Biochemist: The target is a polymerase beta nucleotidyltransferase domain-containing protein from the Rhizobium/Agrobacterium group, possibly just one domain of it: MNITDKQLADIRAWAAQNPLITSVQLFGSRVRGTARADSDLDVAIGAGFGEDALQTWIIHKGTWEAELRALTGLVVNVDLYHPTLAAHVRGYVEECGFEVYRQSVTGEKGA

The starting minibinder is: QLANFSPEEIRQLFEDIEEFFEDERRQLEKRGKLSEAVRREVLRQMESAIRVLQRNVEAARAA

Computed backbone of the complex, before any changes:
Amino acid sequence: MNITDKQLADIRAWAAQNPLITSVQLFGSRVRGTARADSDLDVAIGAGFGEDALQTWIIHKGTWEAELRALTGLVVNVDLYHPTLAAHVRGYVEECGFEVYRQSVTGEKGA
Amino acid sequence: QLANFSPEEIRQLFEDIEEFFEDERRQLEKRGKLSEAVRREVLRQMESAIRVLQRNVEAARAA
């Protein structure tokens, strides 16, 4: 992947501090290893599991992009990851995604 | 979450929801994945998201 271990650690720490964020997955050229130095970082963010997730993501998308840009030095595109919305984003993550962070939930492997 | 939003900010959230679903439709179409069934589901999801936001606005006004 065209992403450093420091960048991954910083993103994980950032996500863990925000209870609104339930998952962070990377996708696109930086995960495939085909990125140029100036390529964007494509980030799929889970913003809760319920019907409010879209609203949460819309309200916070811009702030999250700015904060991640400050952490990584990259232009960041934040998309919504959701079990039923944004099927095209789920497709990209299924093809070549990398999970950076997942909020602990009951019944998960690391529970 | 909406308690401090102005009426204009709330109107913008409704517009942002509509734009989110129009963008999703465009992306699915570009990838050749916009069947009739998928198009209907995207529309249903948008209508549901609008109703959720309407409920949340009403709840914030009552609080």

Structural biologist: Every structure and effect here comes from a computed prediction of the interface, not from measurement.

Biochemist: The first round combines the binder mutations F5Y and F20L. Which binds more strongly, this variant or our reference, the starting design?

Structural biologist: The reference is predicted to be far stronger. Its F5, in the N-terminal loop, rests against target I59, while F20, on helix 1, covers target L54, W57 and L80. The variant cannot be placed reliably. Leucine may underfill that hydrophobic patch, but the added tyrosine hydroxyl could also be responsible.

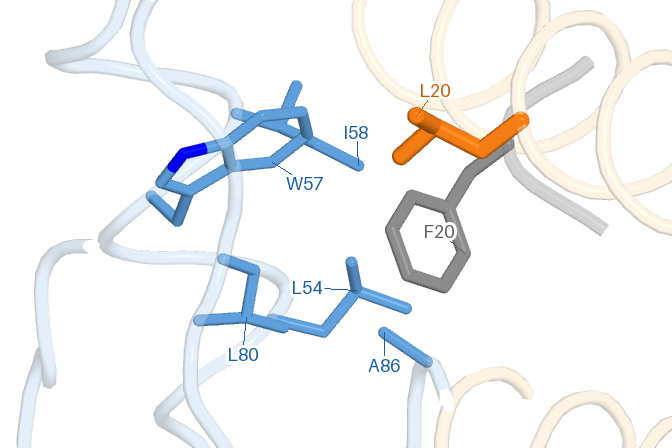
F20L laid onto the reference pose near target L54, W57 and L80, with the old side chain gray, the new one orange and target residues blue. Dashes in these pictures mark polar contacts in a single prediction; the text goes by what most predictions agree on, which may be fewer bonds.

Biochemist: Would you rate I17V with V52L as positive, negative or null for affinity?

Structural biologist: Positive, the prediction says. On helix 1, V17 keeps isoleucine's contacts with target L54 and I58. On helix 2, the longer L52 reaches target D52 as well as E51. Binder F20 also picks up target A86, while binder Q1 leaves I59. The fit may be snugger, though neither mutation can take the credit alone. This becomes the reference.

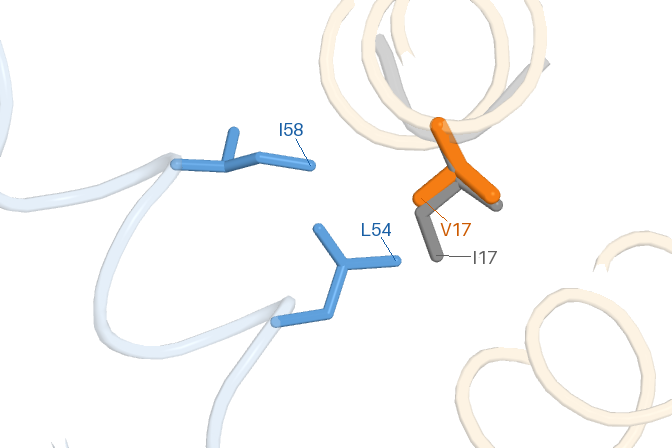
I17V beside target L54 and I58.

Biochemist: Does F21Y with E24K weaken binding?

Structural biologist: Yes, drastically in the prediction, which finds no dependable bound arrangement. Both sit on helix 1. In the reference, F21 lies against target L54 and L85, and E24 hydrogen-bonds to the backbone of target A86 and A87. Lysine cannot accept hydrogen bonds as a carboxylate does, and tyrosine brings a hydroxyl among leucines. Either could hurt.

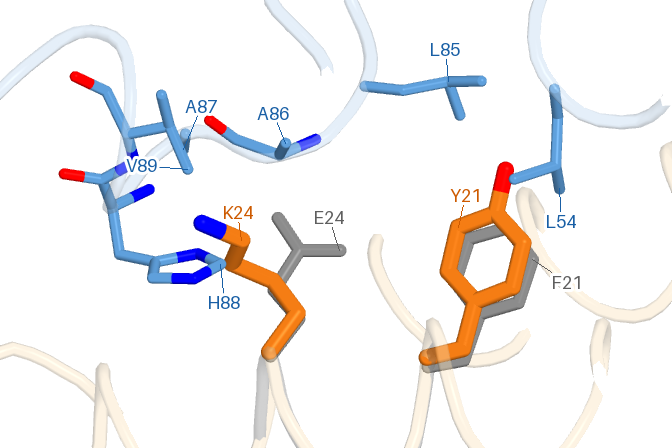
F21Y and E24K laid onto the reference pose near target L54, L85, A86, A87 and H88.

Biochemist: Could N56G give the binder a tighter hold?

Structural biologist: No, the modelled hold is looser. N56, on helix 2, hydrogen-bonds to target Q55, whereas glycine makes no lasting contact. Binder V17 also loses target L54. The missing bond probably matters, and glycine may destabilize the helix too.

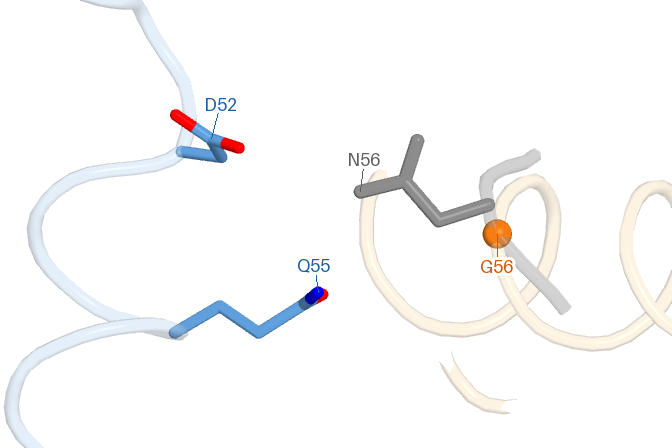
N56G near target D52 and Q55.

Biochemist: Say we put R31F into the binder. Gain, loss or no real change?

Structural biologist: A predicted loss. R31, on helix 1, lies against target Y92 and forms a salt bridge with target E95. Phenylalanine keeps only the Y92 contact. Elsewhere, binder L13 and N56 settle against target I59 and Q55, but V17 and L28 lose target L54 and H88. I infer that the ring cannot make up for the charge pair.

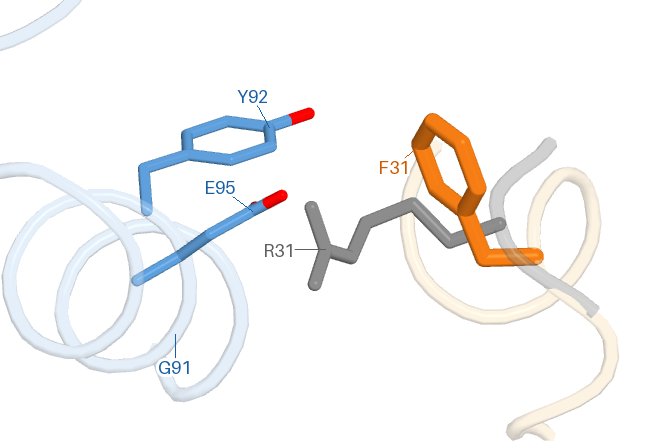
R31F near target G91, Y92 and E95.

Biochemist: How does F20V with E24L rank against the reference?

Structural biologist: Far below it in predicted binding, with no trustworthy placement. The reference's F20 spans target L54, W57, L80, L85 and A86, probably too much surface for valine. Leucine, meanwhile, cannot reproduce E24's hydrogen bonds to the target backbone. The two effects cannot be separated.

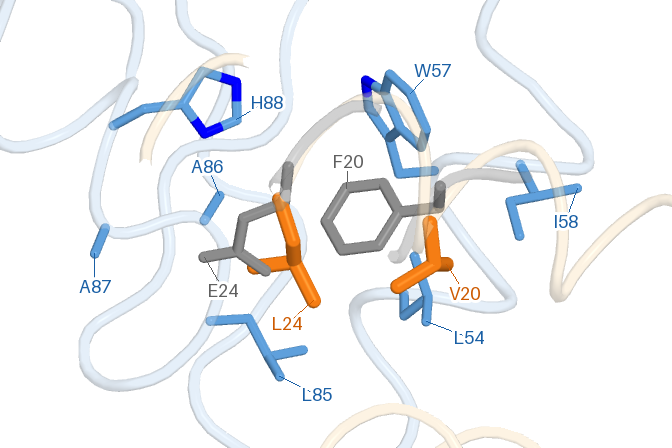
F20V and E24L laid onto the reference pose near target L54, W57, L85, A86, A87 and H88.

Biochemist: Is L13I with D16W positive, negative or null?

Structural biologist: Strongly negative, by the prediction. On helix 1, L13 only grazes target I58 and I59, while I13 sits against I58. W16 touches I58, as aspartate does. Those contacts don't explain the drop. Tryptophan's bulk is a possible cause, but it is not isolated here.

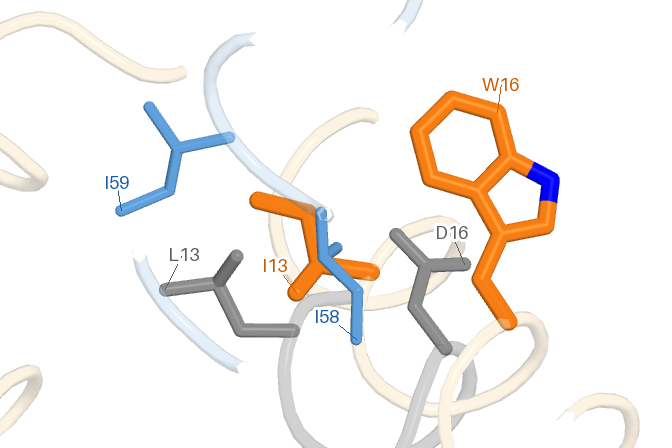
L13I and D16W beside target I58 and I59.

Biochemist: Do D16F and L52K together weaken binding?

Structural biologist: Yes, they are predicted to weaken it severely, and the variant's position on the target is uncertain. In the reference, D16 meets target I58, and L52 meets target E51 and D52. Lysine ought to suit those acids, so I suspect another large ring at position 16, though the pair cannot establish that.

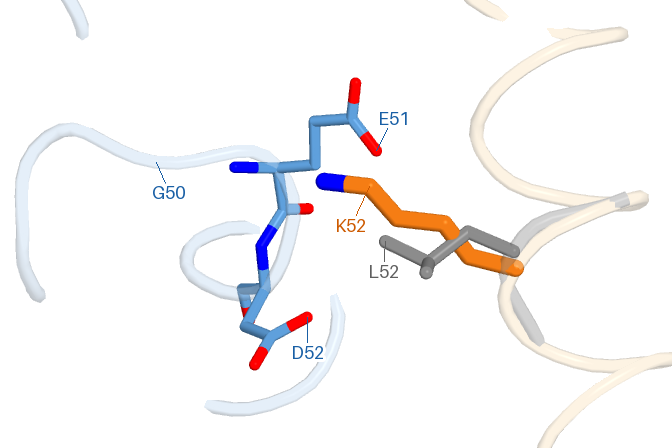
L52K laid onto the reference pose near target G50, E51 and D52.

Biochemist: Might L2Y tighten the hold?

Structural biologist: No, the computed hold is much looser. L2, in the N-terminal loop, leans on target Q55. Tyrosine hydrogen-bonds to Q55 and reaches I59, but binder V17 and L28 lose target L54 and H88. Perhaps accommodating the ring shifts helix 1, costing more than the local contacts bring.

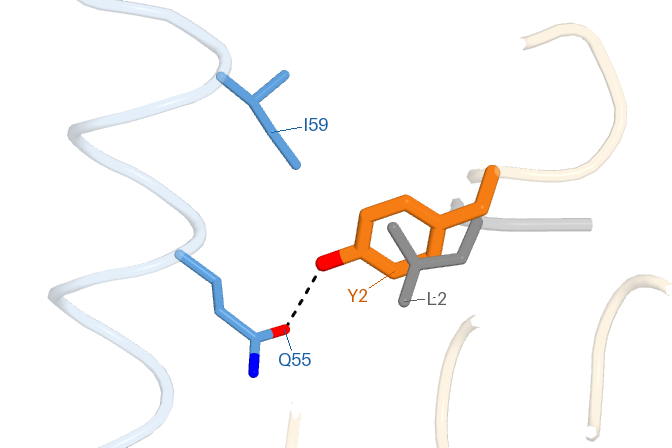
L2Y beside target Q55 and I59.

Biochemist: Suppose we introduce D16A. Gain, loss or no real change?

Structural biologist: A predicted gain. Alanine keeps the contact with target I58, and further along helix 1, R31 adds contacts with target H88 and G91. Alanine favors helices and removes a charge beside a hydrophobic residue. Its small size may matter too, since both variants with a ring here fare badly. D16A joins the reference.

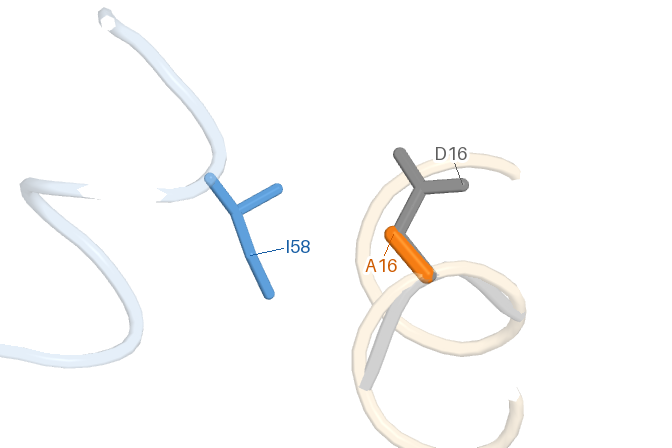
D16A beside target I58.

Biochemist: Which binds more strongly, E24N or the updated reference?

Structural biologist: The reference, according to the prediction. Its E24 hydrogen-bonds to the backbone of target A87 and H88, and to the H88 side chain. Asparagine still touches H88 but bonds to the A86 backbone instead. Binder Q27 gains a hydrogen bond to target Y92, yet L2 loses target Q55, and L28 and R31 lose H88. The shorter, neutral side chain seems a poorer anchor for this loop and helix start.

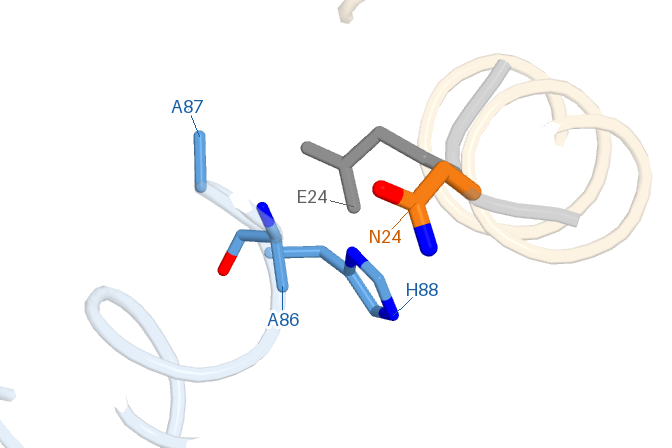
E24N beside target A86, A87 and H88.

Biochemist: How would you rate E24N combined with L52R?

Structural biologist: Strongly negative for predicted affinity, with no credible bound arrangement. The pair alters both the E24 hydrogen bonds around target H88 and the L52 contacts with target E51 and D52. The drop exceeds that of E24N alone, and there are no reliable contacts to show why.

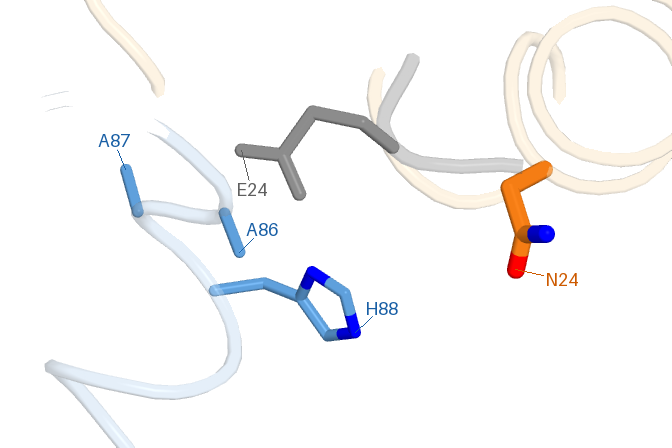
E24N laid onto the reference pose near target A86, A87 and H88.

Biochemist: Does L52R by itself weaken binding?

Structural biologist: No, predicted binding is about the same. Arginine still lies against target E51 and forms salt bridges with E51 and D52. The cost of stripping water from those charges may cancel the benefit. So arginine seems tolerated with E24 in place, but not alongside E24N. The reference keeps leucine.

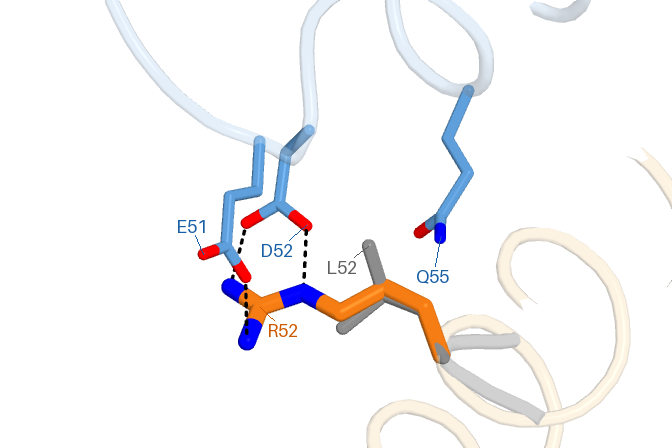
L52R near target E51, D52 and Q55.

Biochemist: Could S48H give a tighter hold?

Structural biologist: No, the modelled hold stays similar. S48, on helix 2, just brushes target E51. Histidine hydrogen-bonds to it, but binder L52 loses target D52. It looks like an even trade, and serine stays.

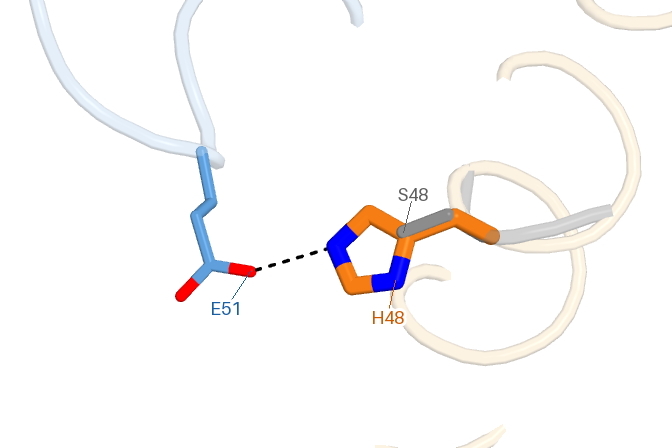
S48H beside target E51.

Biochemist: Say we make E15D. Gain, loss or no real change?

Structural biologist: No real change is predicted. Neither acid at this helix 1 position makes a persistent contact with the target, so shortening it presumably costs the interface nothing. The reference is unchanged.

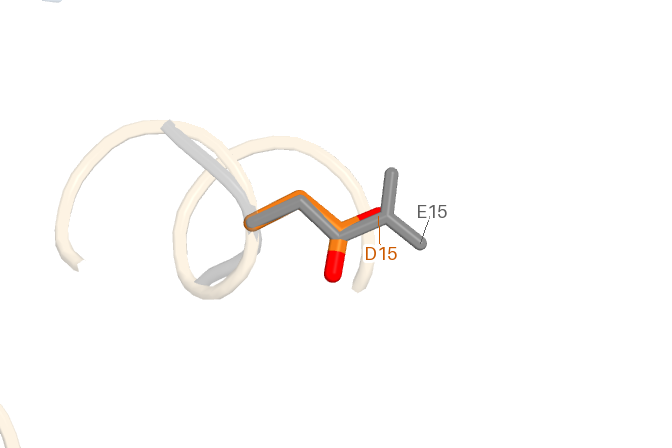
E15D, with no target residue close enough to be drawn.

Biochemist: How does E8R with L13I rank against the reference?

Structural biologist: They look equivalent in the prediction. Position 8, on helix 1, stays clear of the target with either charge. I13 sits against target I58 and I59, which leucine only skims, without an evident benefit. That tolerance points toward tryptophan as the problem in the L13I and D16W round, although the background differs. Neither mutation is kept.

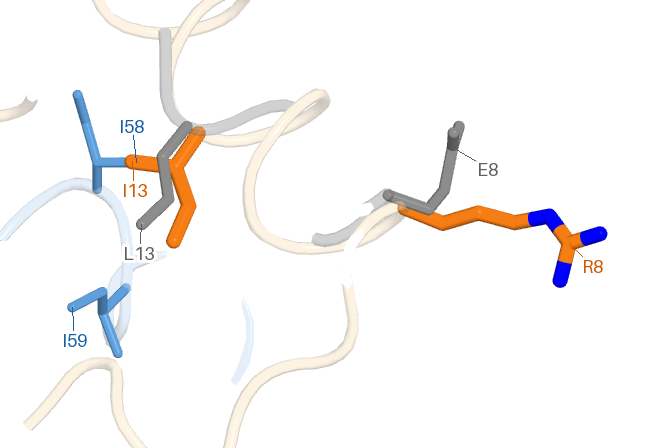
E8R and L13I, with target I58 and I59.

Biochemist: Which design comes out best overall?

Structural biologist: The one carrying D16A, I17V and V52L, which has a confidently modelled interface and is predicted to bind better than the start: QLANFSPEEIRQLFEAVEEFFEDERRQLEKRGKLSEAVRREVLRQMESAIRLLQRNVEAARAA

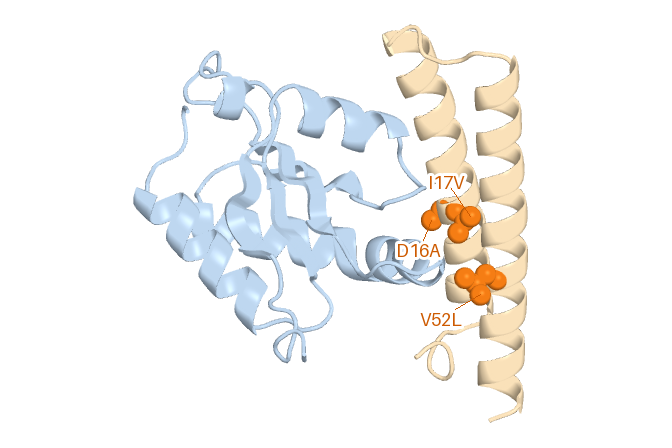
The final complex, with the target pale blue, the binder pale orange and side chains that differ from the start as orange spheres.

Biochemist: What does this target want from a binder?

Structural biologist: The predictions favor a hydrophobic face on helix 1 with polar anchors beside it. Binder F20 and F21 cover the target patch formed by L54, W57, L80 and L85, although the evidence for keeping each phenylalanine comes only from paired mutations. Next to them, compact A16 and V17 suit target I58.

Among the polar positions, the predictions favor glutamate at 24 for the target backbone around A87 and H88, arginine at 31 for target E95, and asparagine at 56 for target Q55 and D52. Binder Q45 also bonds to the target's T84 backbone, but is never varied. Position 52 takes leucine or arginine against target E51 and D52, and positions 8, 13, 15 and 48 tolerate the substitutions tried.

They disfavor tyrosine at binder position 2, probably large rings at 16, and giving up the hydrogen bonds or salt bridge at 24, 31 and 56. A new local contact is not enough to raise predicted affinity, especially when existing ones are lost elsewhere.